# Shaping a nanobody against a DUF3024 protein

Our target was the DUF3024 domain-containing protein from Spirochaetae bacterium HGW-Spirochaetae-6: MPFNDIEKFKYEKIADKFLEKRRPPIHIRNKLDISYKIIDTSIEIYEIRPSWRDEKEILETPVAKAKFIKKTKTWKIYWQRADLKWHKYDPNPEVQLLDDFFKIVDEDKNCCFWG

Our starting binder was this nanobody: QVQLVESGGGLVQAGDSLRLSCAASGRTDSIYSMAWFRQAPGKEREFVAAIGWLGGSTYYADSVRGRFTISKDNAKNTVNLRMNSLKSEDTAIYYCAARVEFNGYELRSPEGFDYWGQGTQVTVSS

Backbone model:
């Protein structure tokens, strides 16, 4: 069920383009950065920053997830809410292209992903 | 741990401009985002504008878009709200708020903010 190497490479290129646009300047990255992980058939975006409680502890906070649905060849979009669980992103719960997922997250029209 | 102090409120005429300022002190290196909310008598606190503290992305309520501008000065640890073309419906207590980490609340939700100022009154007479 995980992506094969060709699929993984393709999706990594798309995600890398998003990171290039969205990552803060290099001198800020020790205080705030973003990353992604590919897990099975999902791509998860994380925000990385030191804990304000203990600056030596690095926190990876889930921001958004796109899950590939093989049957429809589409991507379901989720966001993490205060209960720390993934919830369907109701404003736009499913998109055809992974690029559309990253556009939605970057634009954040409903103020759900970034602060 | 983070203290917020608003200034710049007052009584103005419809059509006038005002600039609100919010000074942050304490552990300001922990701030994730800053926002302005407002509350008119008898109404719930409503979102006005927000800015990402490091990235600088800005967000506005539809009722103020094009009239209000949020900005920041990280060196001075301040967030400003320039309010142009003020209307009587803008009359409210304006609150500065800070969020120290992402917590699963949308940015427009007051529940997502950890620290609040005391508020500054803005009154717009016609």
């Amino acid at each position: 069920m995980p992506f094969n190497d060709i699929e993984k490479f393709k999706y990594e290129k798309i995600a890398d383009k998003f990171l290039e646009k969205r990552r803060p300047p290099i001198h800020i990255r020790n205080k705030l950065d973003i990353s992604y992980k590919i897990i099975d058939t999902s791509i998860e975006i994380y925000e990385i920053r030191p804990s304000w409680r203990d600056e030596k502890e690095i926190l990876e906070t889930p921001v958004a997830k796109a899950k590939f649905i093989k049957k429809t060849k589409t991507w379901k979009i989720y966001w993490q809410r205060a209960d720390l669980k993934w919830h369907k992103y109701d404003p736009n719960p499913e998109v055809q292209l992974l690029d559309d997922f990253f556009k939605i997250v970057d634009e954040d029209k409903n103020c759900c992903f970034w602060g | 741990q983070v203290q917020l102090v608003e200034s710049g409120g007052g009584l103005v005429q419809a059509g006038d401009s005002l600039r609100l300022s919010c000074a942050a002190s304490g552990r300001t290196d922990s701030i994730y985002s800053m926002a302005w909310f407002r509350q008119a008598p008898g109404k719930e606190r409503e979102f006005v504008a927000a800015i990402g503290w490091l990235g600088g992305s800005t967000y506005y309520a539809d009722s103020v878009r094009g009239r209000f501008t949020i900005s920041k000065d990280n060196a001075k640890n301040t967030v400003n709200l320039r309010m142009n073309s003020l209307k009587s419906e803008d009359t409210a207590i304006y609150y500065c708020a800070a969020r120290v980490e992402f917590n699963g609340y949308e940015l427009r939700s007051p529940e997502g903010f950890d620290y609040w100022g005391q508020g500054t009154q803005v009154t717009v007479s016609s």

The site took in the target's R22, K31 and L32, strands and a loop from E47 to P62, the stretch from W79 to A82, and the tail from D108 to the terminal G115. Numbering runs sequentially along each chain, with no antibody scheme. All structures and outcomes here were computed predictions, and real binding may differ.

Each candidate was built on the working design, the best so far, and compared with it.

## 1. V100L and G104V

We began in CDR3 with V100L and G104V, which ranked worse. The binder's V100 had rested against the target's W52, while G104 had grazed target residues W79 to A82. The candidate could not be placed reliably. Added bulk may have crowded either spot.

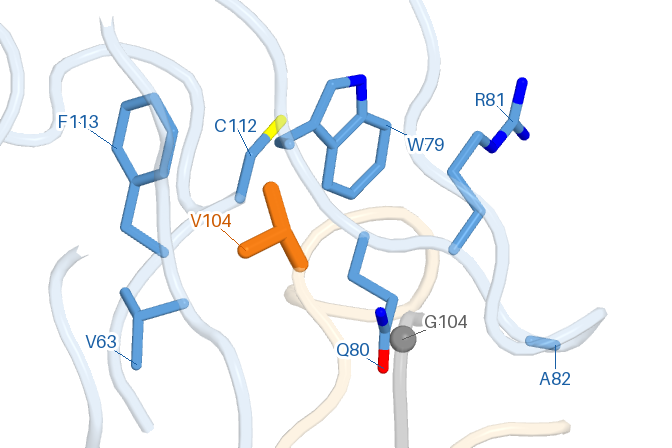
G104V overlaid on the earlier pose near target W79 to A82, with the old residue gray, the new one orange and the target's residues blue. Only one of the repeated predictions is pictured each time, with dashes for its possible hydrogen bonds; some don't hold up in repeat predictions, and the text doesn't count them.

## 2. Y32K

Y32K, in CDR1, ranked worse. The tyrosine had lain against the target's E47, R49 and G115, hydrogen bonding to E47 and the G115 backbone. With lysine, no dependable complex emerged. Although lysine can pair with glutamate, it removed the ring and may have put a positive charge too near R49.

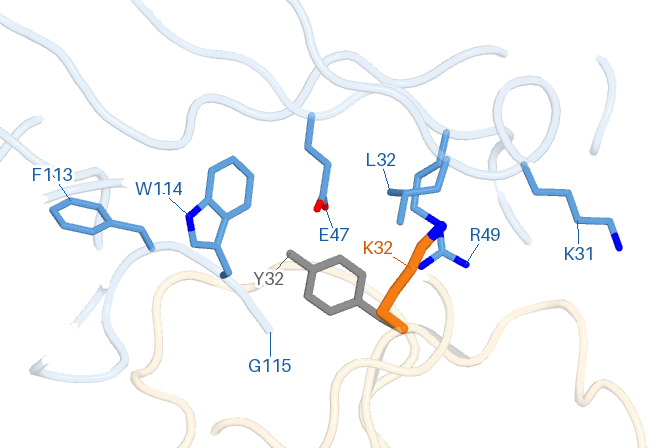
Y32K overlaid on the earlier pose, with target E47, R49 and G115.

## 3. I51Y and L107Y

The candidate carrying I51Y and L107Y ranked worse. The binder's I51, in CDR2, had made no lasting target contact. Its L107, in CDR3, had touched the target's C111 and G115 and shared a backbone hydrogen bond with C111. The binding mode became uncertain, perhaps because one tyrosine crowded the target's tail or the other disturbed the nanobody itself.

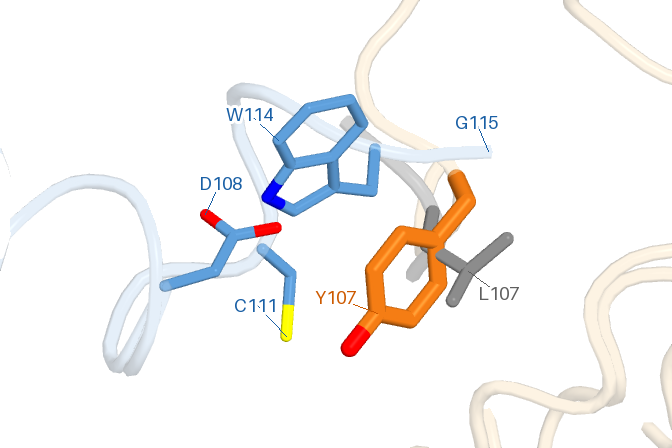
L107Y beside target C111, W114 and G115.

## 4. S57N

Next came S57N in CDR2, which ranked better and became the working design. Serine had only brushed the target's R22; the longer asparagine also reached lightly toward W114 and G115. The binder's Y59 gained a hydrogen bond and close contact with target D108, while its S30 lost a backbone bond to target R49. The benefit may therefore have come indirectly, from how CDR2 settled against the tail.

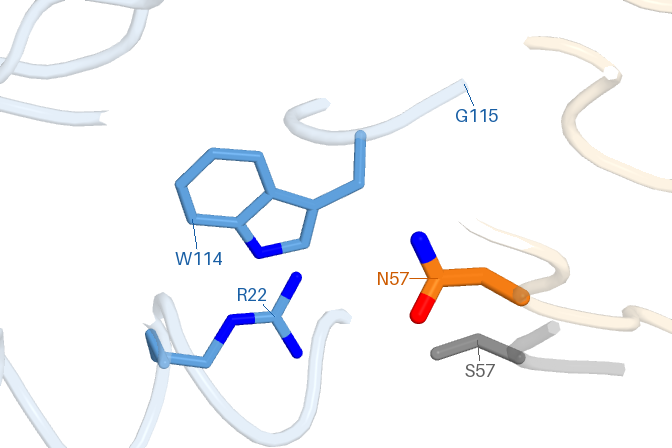
S57N with target R22, W114 and G115.

## 5. S30F and Y32H

Together, the CDR1 substitutions S30F and Y32H ranked better, and both were kept. Phenylalanine retained serine's contact with the target's W52 and extended to E55. Histidine stayed against target R49 and G115 but let go of E47. The binder's R27 and N57 gained hydrogen bonds to the target backbone at W52 and G115, respectively. A broader side chain at 30 and a smaller ring at 32 may have seated the loop better, though this candidate could not separate them.

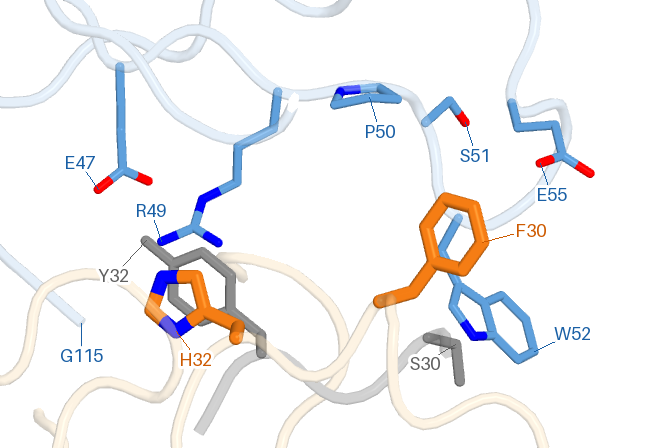
S30F and Y32H among target E47, R49, W52, E55 and G115.

## 6. G56L and Y59F

G56L with Y59F, both in CDR2, ranked far worse. Phenylalanine still met the target's D108 and C111 but lacked the hydroxyl that had bonded to D108. Binder position 56 traded a faint contact with target G115 for one with R22. The binder's L54 also left target K31 and L32, and its N57 lost the G115 bond. CDR2 seemed to have loosened, through either substitution, and restored CDR1 bonds to target E47 and R49 did not compensate.

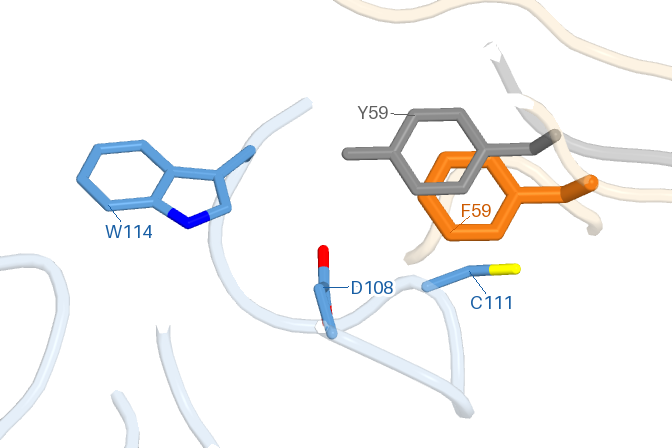
Y59F beside target D108, C111 and W114.

## 7. Y59R and G104I

Pairing Y59R with G104I gave a candidate that ranked far worse. No convincing placement was found. Arginine might have paired with the target's D108, but it replaced a ring that already contacted both D108 and C111. Isoleucine, meanwhile, added bulk where glycine had skimmed target W79 to A82. Either could have been responsible.

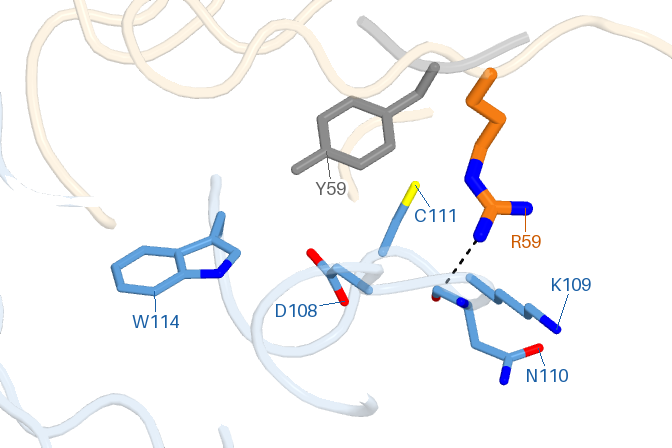
Y59R near target D108, K109 and C111.

## 8. H32Y

H32Y, which restored the starting tyrosine, ranked worse. It recovered the hydrogen bond to the target's E47, and the binder's L107 regained contact with target G115, but its N57 lost the bond to that residue's backbone. Here we could isolate position 32: with F30 present, histidine was preferred, possibly because its smaller ring let N57 reach G115.

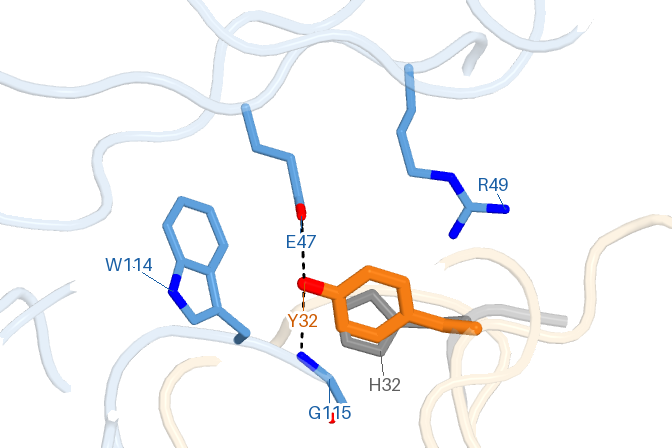
H32Y with target E47, R49 and G115.

## 9. G104D

On its own, G104D ranked far worse. Glycine had sat lightly beside the target's W79 to A82; aspartate held no consistent contact, and the nanobody adopted a different pose. The original arrangement probably depended on glycine's small size or backbone freedom, although the new charge may also have mattered.

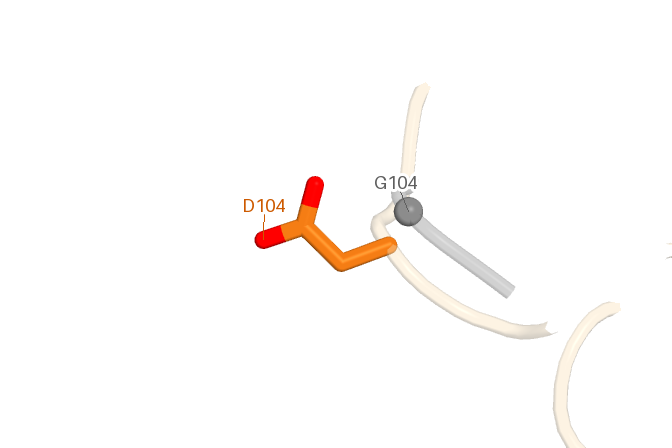
G104D, with the previous binder overlaid on the new pose and no target residue near enough to draw.

## 10. R27L and E101R

With R27L in CDR1 and E101R in CDR3, the design ranked far worse. The binder's R27 had leaned on the target's W52 and hydrogen bonded to its backbone, a bond leucine's side chain cannot make. The binder's E101 had been at the edge of target S51, W52, R53 and L59, so reversing its charge may have repelled R53. Without a trustworthy pose, both explanations remained guesses.

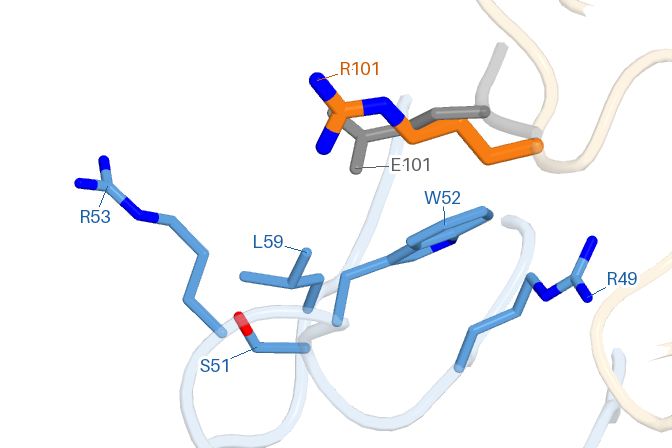
E101R near target S51, W52, R53 and L59.

## 11. G52N

The CDR2 substitution G52N ranked worse. Glycine had scarcely reached the target's G115, whereas asparagine contacted W114 and bonded to its backbone. The binder's N57 switched from the target's G115 backbone to that of target D106 and E107, and its F30 gained a backbone bond to target R49. However, binder H32 lost contact with G115, and binder L54 with target K31. The new bonds apparently did not repay that rearrangement.

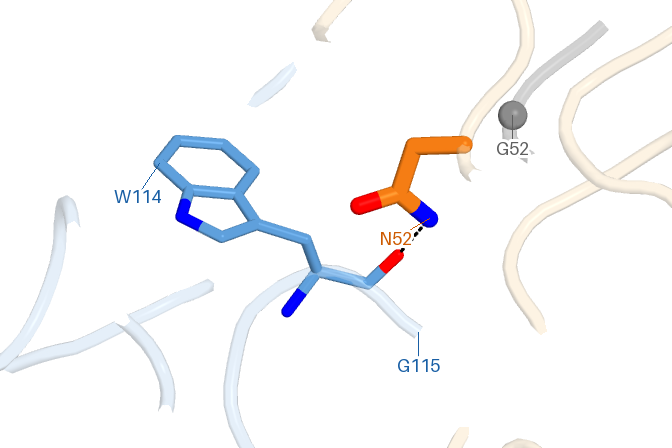
G52N beside target W114 and G115.

## 12. V100Y

Back in CDR3, V100Y ranked far worse. Valine had offered a compact hydrophobic surface to the target's W52, and tyrosine left the complex poorly defined. Leucine had also been part of a losing candidate, which suggested little room for a larger side chain here.

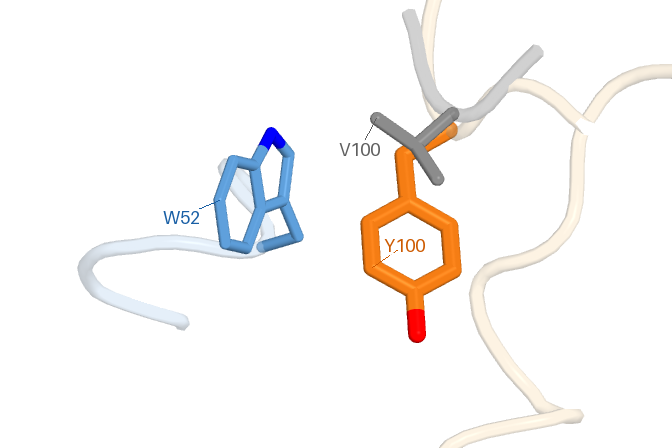
V100Y next to target W52.

## 13. F30E and R108L

The combination of F30E and R108L ranked far worse. The binder's F30 had contacted target W52 and E55, and its R108, in CDR3, had lain along target N110 and C111, bonding to the N110 backbone. No reliable arrangement remained. Glutamate may have been repelled by E55, and leucine could not supply arginine's side-chain hydrogen bond.

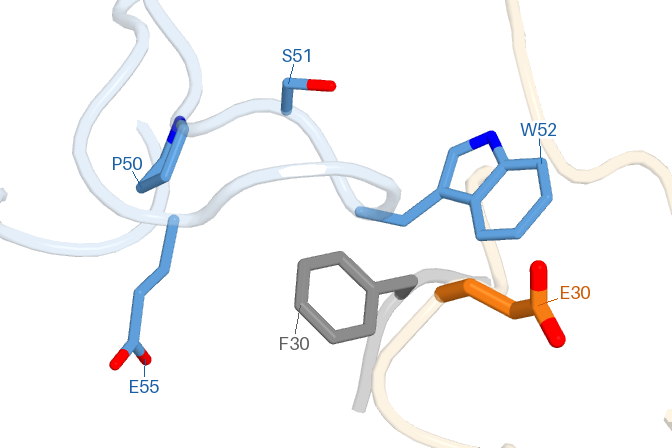
F30E with target P50, W52 and E55.

## 14. I31V and E106D

I31V in CDR1 and E106D in CDR3 ranked better, and both entered the working design. Each removed one carbon. Valine kept a glancing contact with the target's R49 and added one with W52, while aspartate, like glutamate, met target C112. The binder's R27 gained hydrogen bonds to target W52 and R53, and its F30 reached target K31. Trimming may have allowed a closer fit, but neither substitution was tested alone.

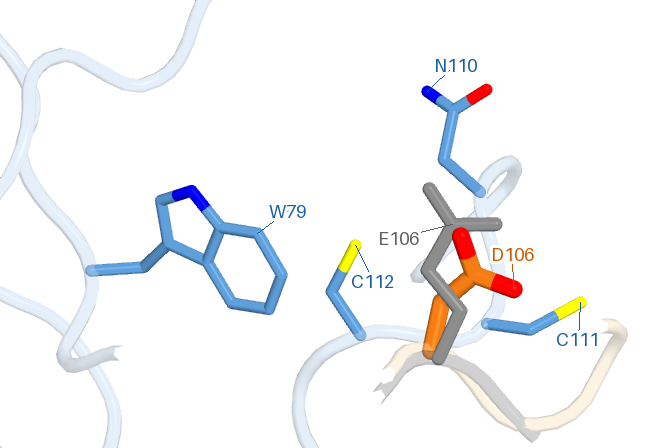
E106D near target W79, N110, C111 and C112.

## 15. H32Y and G104I

H32Y combined with G104I ranked far worse. Histidine had rested on the target's R49 and G115, and glycine had bordered target W79 to A82; the candidate could not be positioned with confidence. This fitted the earlier preference for histidine and the setbacks whenever G104 was replaced, without revealing each one's share.

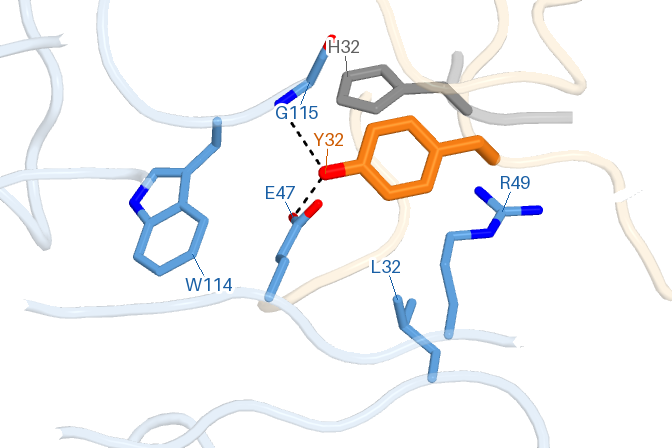
H32Y among target L32, E47, R49, W114 and G115.

## The final design and what the target wants

Candidate 14, carrying S30F, I31V, Y32H, S57N and E106D, was the best overall. It ranked far better than the start and had a confidently predicted interface.

Its sequence was: QVQLVESGGGLVQAGDSLRLSCAASGRTDFVHSMAWFRQAPGKEREFVAAIGWLGGNTYYADSVRGRFTISKDNAKNTVNLRMNSLKSEDTAIYYCAARVEFNGYDLRSPEGFDYWGQGTQVTVSS

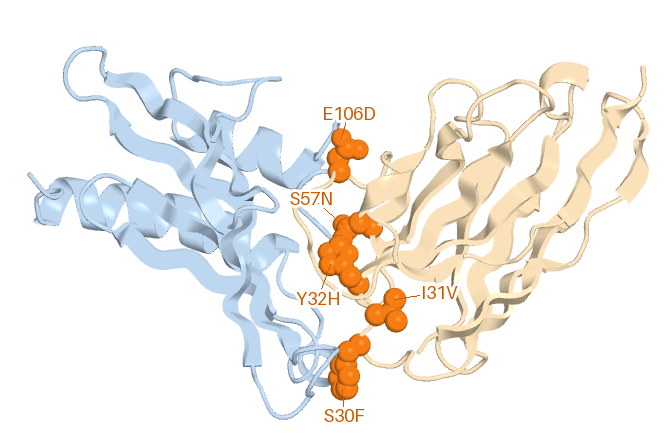
The final complex, with the target pale blue, the binder pale orange and side chains that differ from the start as orange spheres.

The predictions favored a binder that held both the target's W52 loop and its tail. At the loop, that meant a hydrogen-bonding arginine at binder position 27, a compact valine at 100 and a glutamate at 101, which finally bonded to target S51 and the W52 backbone. Nearby, the binder's aromatic F30 lay against target K31, P50 and E55.

At the tail, they favored a small histidine ring at binder position 32, an asparagine at 57 bridging target R22 and G115, and a tyrosine at 59 bonding to target D108. The binder's D106, L107 and R108 lined target N110 to C112. Its hydrophobic L54 and F102 also contributed contacts but were never varied.

Single substitutions argued against lysine or tyrosine at binder position 32, asparagine at 52, tyrosine at 100 and aspartate at 104. Paired ones suggested, less firmly, avoiding bulk at 56 and 104, loss of the Y59 hydroxyl, and like charges beside target R53 or E55. Overall, the predictions favored keeping those glycines and judging each new hydrogen bond by what it displaced.